The starting design is a 69-residue minibinder against a 1-acyl-sn-glycerol-3-phosphate acyltransferase from Micromonospora. It lays its second and third helices across a largely hydrophobic surface, while the loop between them forms hydrogen bonds through its backbone. All structures here are computed models, and all effects on binding are predicted from them rather than measured.

Target: MLNEVLRPIVSPVARALYRPVIEGAENVPRRGPVILAANHLSFAENWLIPIATPRSVRYLVKIEYLRTPSLGGRMAGWFFSELGFVGVQRGGPRDATSSSLEAAMGVLRAGRAFAIYPEGTRSLDGRLYRGKTGVARLSLATGAPVVPIGIIGTEVMQPVGVRVPRRRPVTVRFGTPMTFDEYRDSQDPADWRTVTDKIMVAISELSGQEYVDAYQKR

Starting design: MRELARRVVSEARERGMSTFEMFVLAGRAFFADMAANGLPARLSDDEMMERMIRFMEAVEREAKRRRRQ

Predicted starting complex, target first:
Amino acid sequence: MLNEVLRPIVSPVARALYRPVIEGAENVPRRGPVILAANHLSFAENWLIPIATPRSVRYLVKIEYLRTPSLGGRMAGWFFSELGFVGVQRGGPRDATSSSLEAAMGVLRAGRAFAIYPEGTRSLDGRLYRGKTGVARLSLATGAPVVPIGIIGTEVMQPVGVRVPRRRPVTVRFGTPMTFDEYRDSQDPADWRTVTDKIMVAISELSGQEYVDAYQKR
Amino acid sequence: MRELARRVVSEARERGMSTFEMFVLAGRAFFADMAANGLPARLSDDEMMERMIRFMEAVEREAKRRRRQ
């Protein structure tokens, strides 16, 4: 979701700093709903995926980040919106998951690309953690294929306490689209888990990460 | 962060930039600075979003301060 103004500004800086090697971008369907499911190692994926993907990409973010009422805050919100972030109103604890799924379904039903990190948070130790089942629920409810993405190198750009930019390229690797027709319309949480685990295996094969079958504790 | 905001505003004034052009410069400066310091790998997504908002507000405050001089 980069527009003509932001793309010329952000892309050159990102390319100079991360030097992305992009593999398999042709695997992304050119039209129709698609879920882009990636590992998450740093905040950098939020601009590397849109740069690497040959279509506009949408993400969810807390609406508060788009609605800060100062001029500086509105400019930051404009940057976030131009990167593809879509705001979600997150009321009390039980509303957060439902609101996020509804917003993501809206993106997919509009025939657009939606990016999700099934781990739910960035990995703190570089390993790939168990995915939350939202990705499966979205695919099964909308019929959208899932393109797994392996991202390599964003977590080791700068060692802690060292201010020397890393010059090694990062890699963004797109896998073959996955469909789950045998699970169509399933409301069974066991099926959601099975589908999610298949997606995580594909991500781990692309990223080369050790897989940990547990949710990461923060 | 305040020092980076001051440098952005000073450069924008020296080059005769509009308010919008100044914030575009600020965005580039923020991305370059955070990457050089490894912040995308060290901070959570929420912390990064909040940091960018605070930085843009610092640029705004500095620009307003300079206009009163």

On the binder's helix 2, F20 and F23 rest against target M75, and F31 meets target V10 and W47. The loop bonds to target F43 and R122. Helix 3 sets M49 and I53 against target Y65 and F80, beside a salt bridge from binder D46 to target K62. Each step makes replacements in the parent sequence, the best binder up to that point.

## Step 1: A35H/D46E/E57Q

A35H/D46E/E57Q leaves predicted binding essentially unchanged, and the parent sequence stays. H35 adds a hydrogen bond to target Y18 and Q57 preserves the one to target S70, but E46 loses the salt bridge to target K62 and the hydrogen bond to Y65. Gains and losses may cancel.

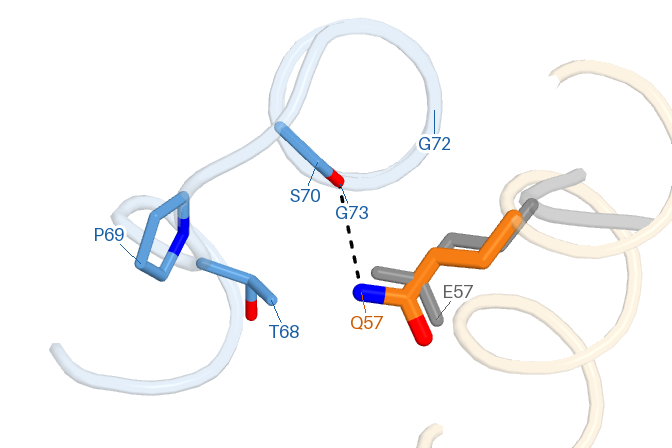
E57Q near target S70 and G72, with the old side chain gray, the new one orange and target residues blue. The close-ups each come from a single predicted structure, whose polar contacts are dashed; a bond that most other predictions lack is treated as absent in the text.

## Step 2: F31M/P40F/F56M reversed in residue type: F31M/P40F/M56F

F31M/P40F/M56F ranks better and becomes the parent sequence. In the loop, F40 keeps the backbone hydrogen bond to target F43 and reaches Y18 and W47, plausibly a good match for this aromatic patch. M31 gives up target V10, while F56 trades target F79 for M75. No single replacement can be credited.

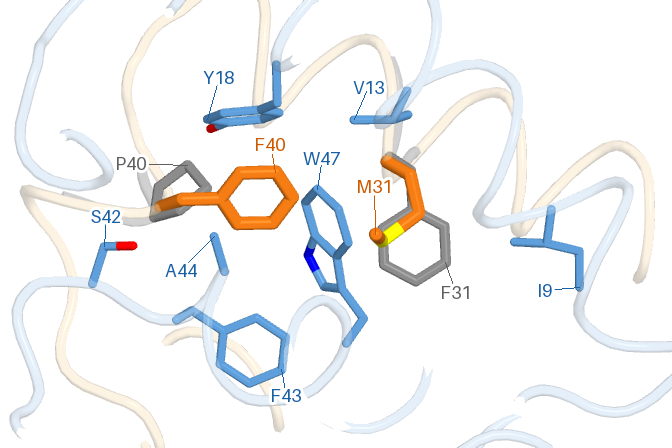
P40F and F31M near target Y18, F43 and W47.

## Step 3: F20W/M48F/E50R/E57P

Predicted binding is sharply reduced by F20W/M48F/E50R/E57P. The variant cannot be placed reliably, so its contacts are unknown. Proline may disturb helix 3, and it cannot supply the side-chain hydrogen bond that E57 makes to target S70.

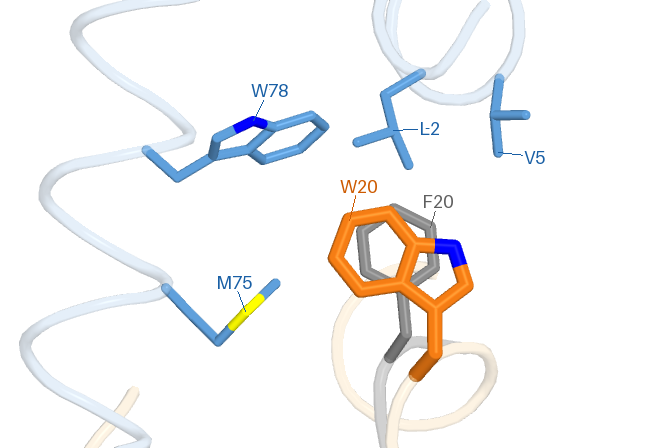
F20W near target V5, M75 and W78.

## Step 4: A41H

A41H is expected to hurt. This loop position retains its contacts with target R122 and E155 and adds a hydrogen bond to the backbone of target L41. Elsewhere, binder F20 and I53 lose target V5 and A76, respectively, suggesting that the larger residue shifts both helices.

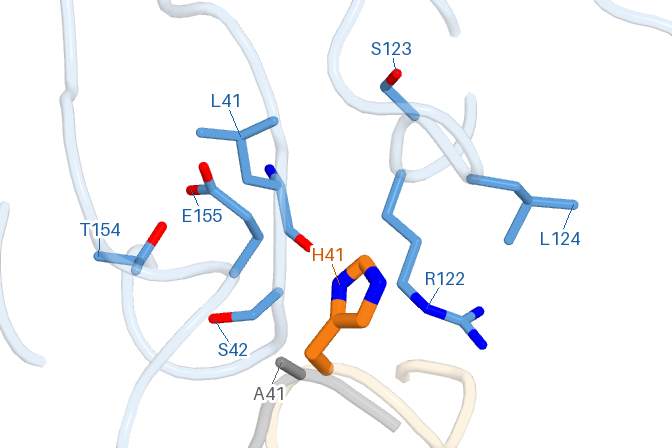
A41H near target L41, R122 and E155.

## Step 5: F23R

F23R ranks far worse, with no dependable model of the complex. The parent's phenylalanine covers target L71, G72 and M75, a nonpolar patch that probably offers no compensation for burying a charge.

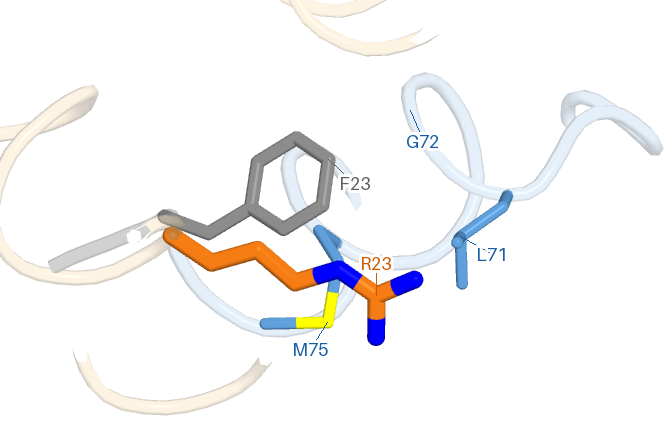
F23R, laid onto the earlier design's pose, beside target L71, G72 and M75.

## Step 6: F20M/R42P/L43F/D46L

F20M/R42P/L43F/D46L is expected to hurt greatly, and its position on the target is uncertain. Leucine cannot reproduce the salt bridge to target K62, methionine removes the ring beside target W78, and proline may distort the loop at target R122. Any of these could contribute.

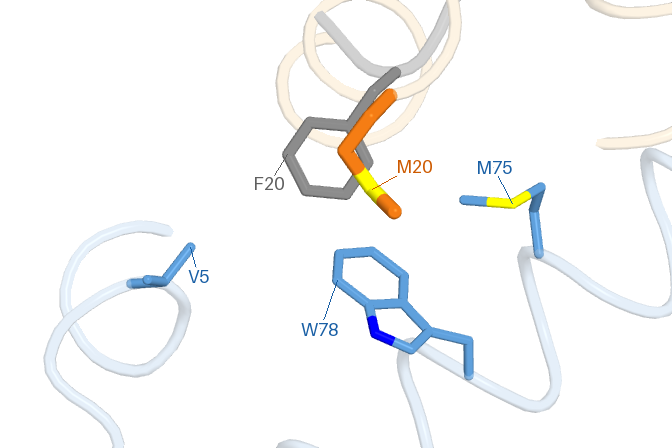
F20M near target V5, M75 and W78.

## Step 7: F23Y/M48F/M49F/I53T

With F23Y/M48F/M49F/I53T, predicted binding is greatly reduced. Y23 loses target L71, and the smaller, polar T53 keeps target T68 but loses Y65, A76 and F80. The new phenylalanines reach only the partners the methionines already had. Lost hydrophobic contact is a plausible cause.

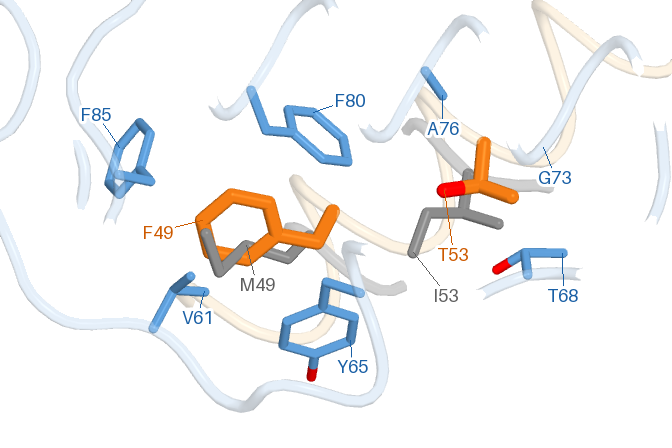
M49F and I53T near target Y65, T68 and F80.

## Step 8: F23M

F23M ranks far worse and yields no trustworthy placement. Because methionine fails as arginine does, hydrophobicity alone seems insufficient here. A flat, rigid ring may be what fits over target G72, which has no side chain.

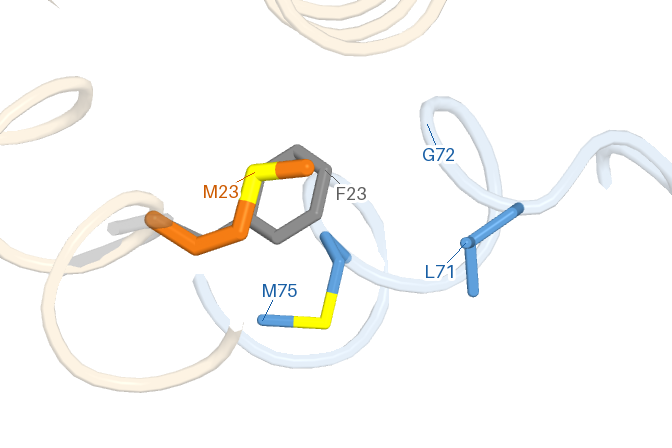
F23M beside target L71, G72 and M75.

## Step 9: F40H/L43A/D46E

F40H/L43A/D46E ranks about level with the parent sequence and is not kept. H40 loses target W47 but bonds to the backbone of target T154. A43 preserves the backbone bond to target R122, and E46 the salt bridge to target K62. Opposing effects could be hidden in this result.

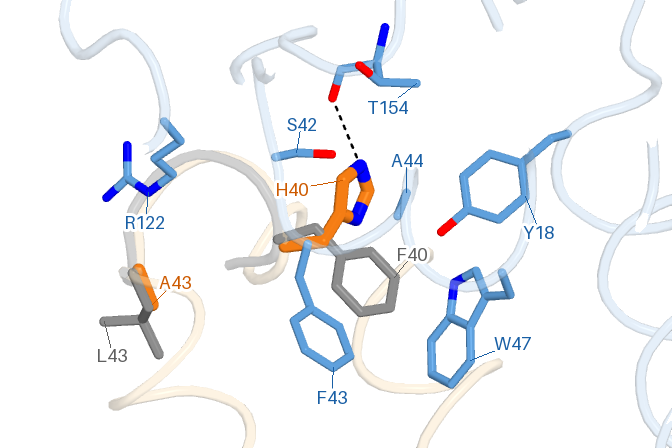
F40H and L43A near target W47, R122 and T154.

## Step 10: D46E

D46E alone improves predicted binding and is carried forward. Glutamate maintains the salt bridge to target K62 and still touches Y65, though without the hydrogen bond. Its extra length may allow a more comfortable geometry, but the bridge is absent in step 1, so any such benefit appears to depend on the surrounding sequence.

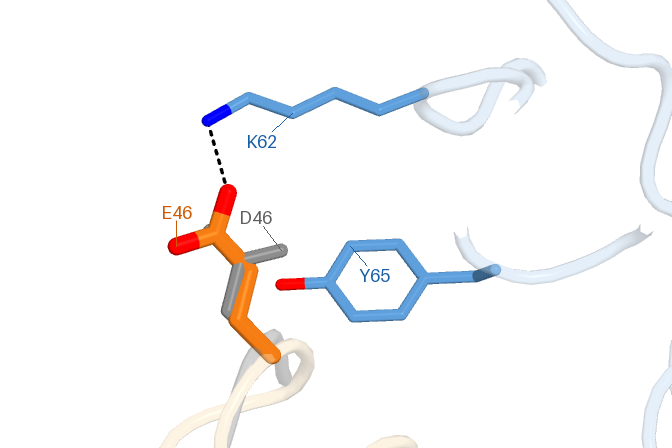
D46E beside target K62 and Y65.

## Step 11: F40M/S44N/E50M/F56M

The combination F40M/S44N/E50M/F56M ranks worse. M40 retains the contacts of phenylalanine, and N44 stays at the fringe of the interface. The visible losses, which may explain the decline, lie on helix 3: M50 gives up the hydrogen bond to target Y65, and M56 no longer reaches target M75.

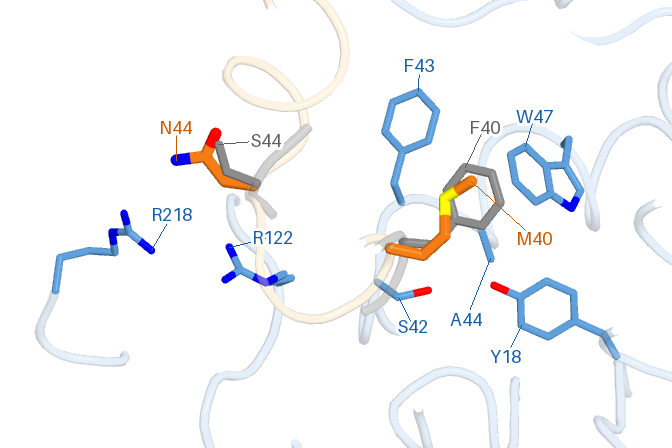
F40M and S44N near target F43, W47 and R122.

## Step 12: A35M/R42P/M49F

A large reduction in predicted binding follows A35M/R42P/M49F. M35 gains target A14 and W47, but P42 loses the backbone bond to target R122, and binder F40 loses its bond to target F43. Proline may be bending the loop out of register. F49 keeps the same partners, although its bulk could also matter.

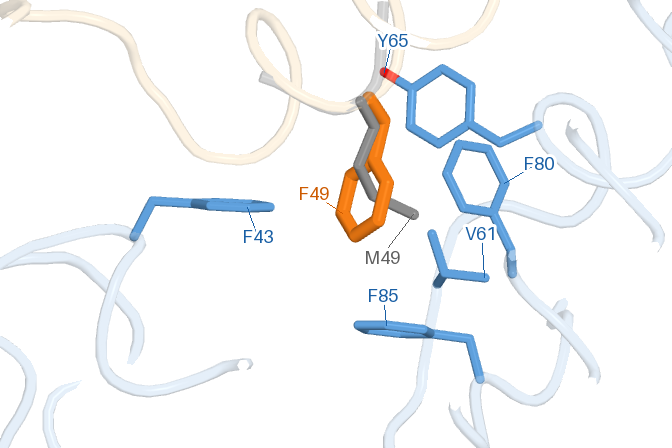
M49F among target F43, V61, Y65, F80 and F85.

## Step 13: F40D/L43A/S44T/I53T

F40D/L43A/S44T/I53T is expected to hurt. D40 bonds to target Y18 but abandons the nonpolar contacts with F43 and W47, while T53 loses target Y65 and F80. Contacts at binder positions 43 and 44 are unchanged. Polar side chains seem to cover these aromatic surfaces poorly.

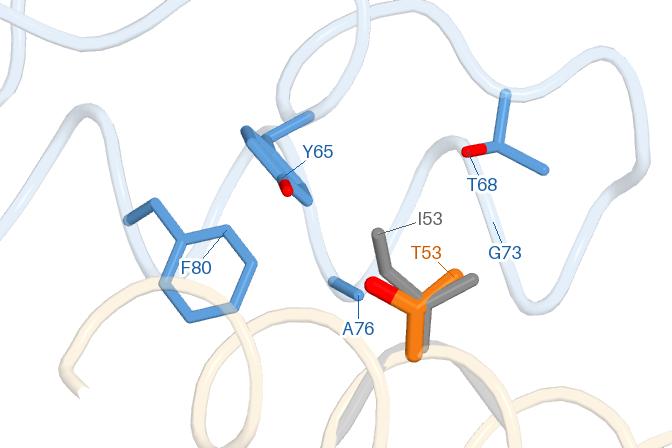
I53T near target Y65, T68, A76 and F80.

## Step 14: F40H

On its own, F40H ranks far worse. Histidine gains target Y18, S42, A44 and a bond to the T154 backbone, yet loses W47. Hydrophobic contact with that tryptophan may be worth more than all these additions. In step 9, the accompanying replacements may have masked the cost.

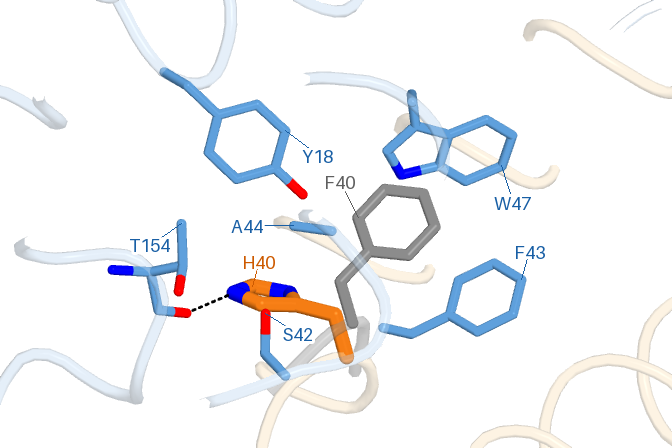
F40H near target Y18, F43, W47 and T154.

## Step 15: G27A/A35H/M48T/E57Q

G27A/A35H/M48T/E57Q is expected to help, and all four replacements enter the parent sequence. A27 reaches target F79, and alanine generally stabilizes a helix relative to glycine. H35 bonds to target Y18, while binder R28 gains a bond to the target I9 backbone. T48 and Q57 keep target F43 and S70, respectively. Helix 2 appears better seated, although no replacement is isolated, and A35H and E57Q also belong to the neutral step 1.

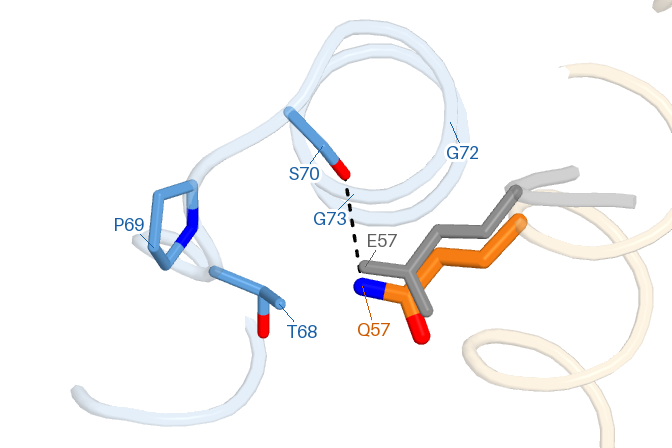
E57Q near target S70 and G72.

## Step 16: I53M

Predicted binding is strongly reduced by I53M. Methionine still meets target Y65, T68 and A76 but misses F80, and binder M49 loses target F85. Both threonine variants also miss F80, which suggests that isoleucine has the particular size and shape this site needs.

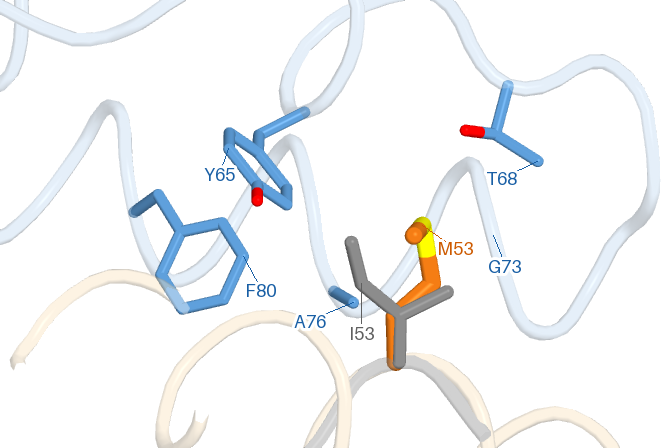
I53M near target Y65, A76 and F80.

## Step 17: R28Y/F40D/E46D/M49F

R28Y/F40D/E46D/M49F ranks far worse, and the modelled complex is too uncertain to interpret. The set removes the arginine that bonds to the backbone of target P8 and I9, puts a charge where F40 meets aromatic residues, and reverses the favorable D46E. These costs may accumulate.

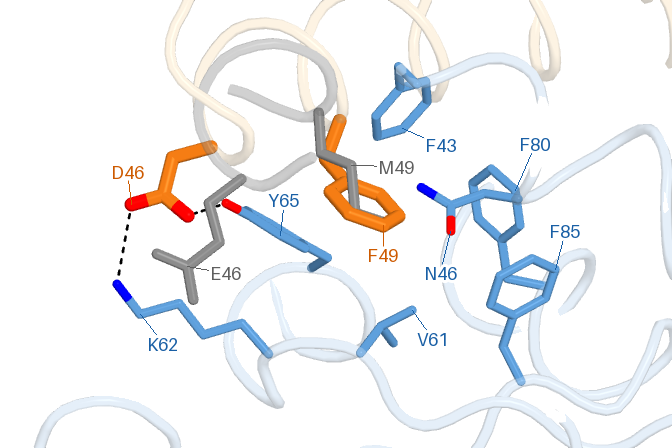
M49F and E46D near target K62, Y65 and F80.

## Step 18: V24F/H35W/D45Q

V24F/H35W/D45Q is expected to hurt severely. F24 reaches more of the target, but W35 loses the hydrogen bond to target Y18 and Q45 the one to target H40. Binder R28 loses its bonds to the target backbone, and the backbone bond of F40 moves from target F43 to A44. The larger side chains may displace the binder.

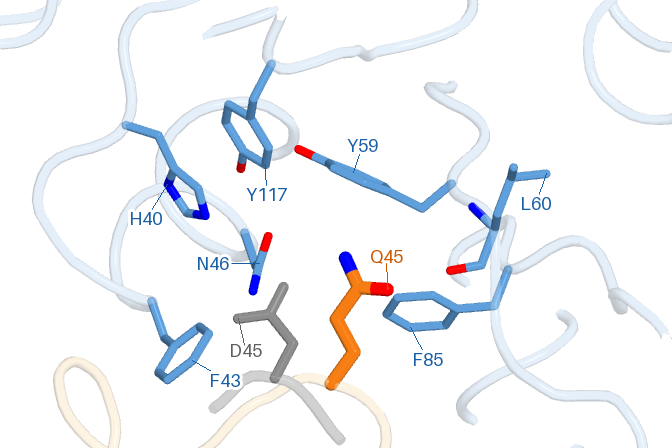
D45Q near target H40, N46, Y59 and F85.

## The resulting design

The best design is that of step 15, which carries G27A/F31M/A35H/P40F/D46E/M48T/M56F/E57Q. It ranks far better than the start, and its interface is predicted with confidence.

Final design: MRELARRVVSEARERGMSTFEMFVLAARAFMADMHANGLFARLSDEETMERMIRFFQAVEREAKRRRRQ

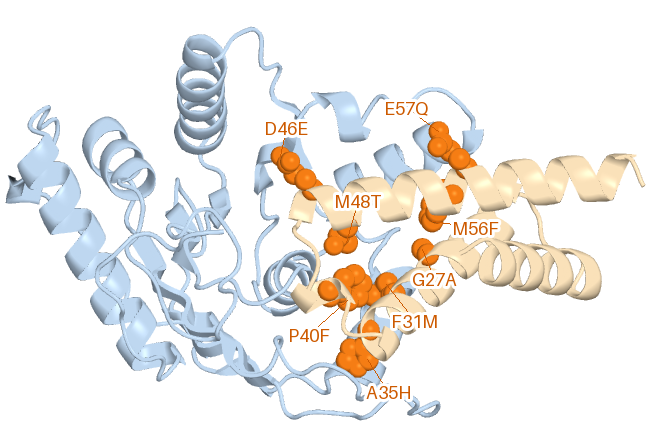
The final complex, with the target pale blue, the binder pale orange and side chains that differ from the start as orange spheres.

The predictions favor hydrophobic side chains of specific shape. The clearest cases are binder F23 over target L71, G72 and M75, binder F40 against target F43 and W47, and binder I53 against target Y65 and F80. Methionine is the safer choice at position 49, although phenylalanine is tested there only in combinations.

Around this core, the favored design places glutamate at position 46 beside target K62 and preserves the loop's backbone bonds to target F43 and R122. With support only from combined replacements, it also has a small alanine at position 27 and hydrogen-bonding side chains at 28, 35, 45, 50 and 57.

The predictions disfavor polar residues at the hydrophobic anchors, methionine at 23 or 53, and histidine at 41. Combinations with proline at 42 or 57 also fare poorly. Extra contacts appear to be of little value against this target when they displace existing ones.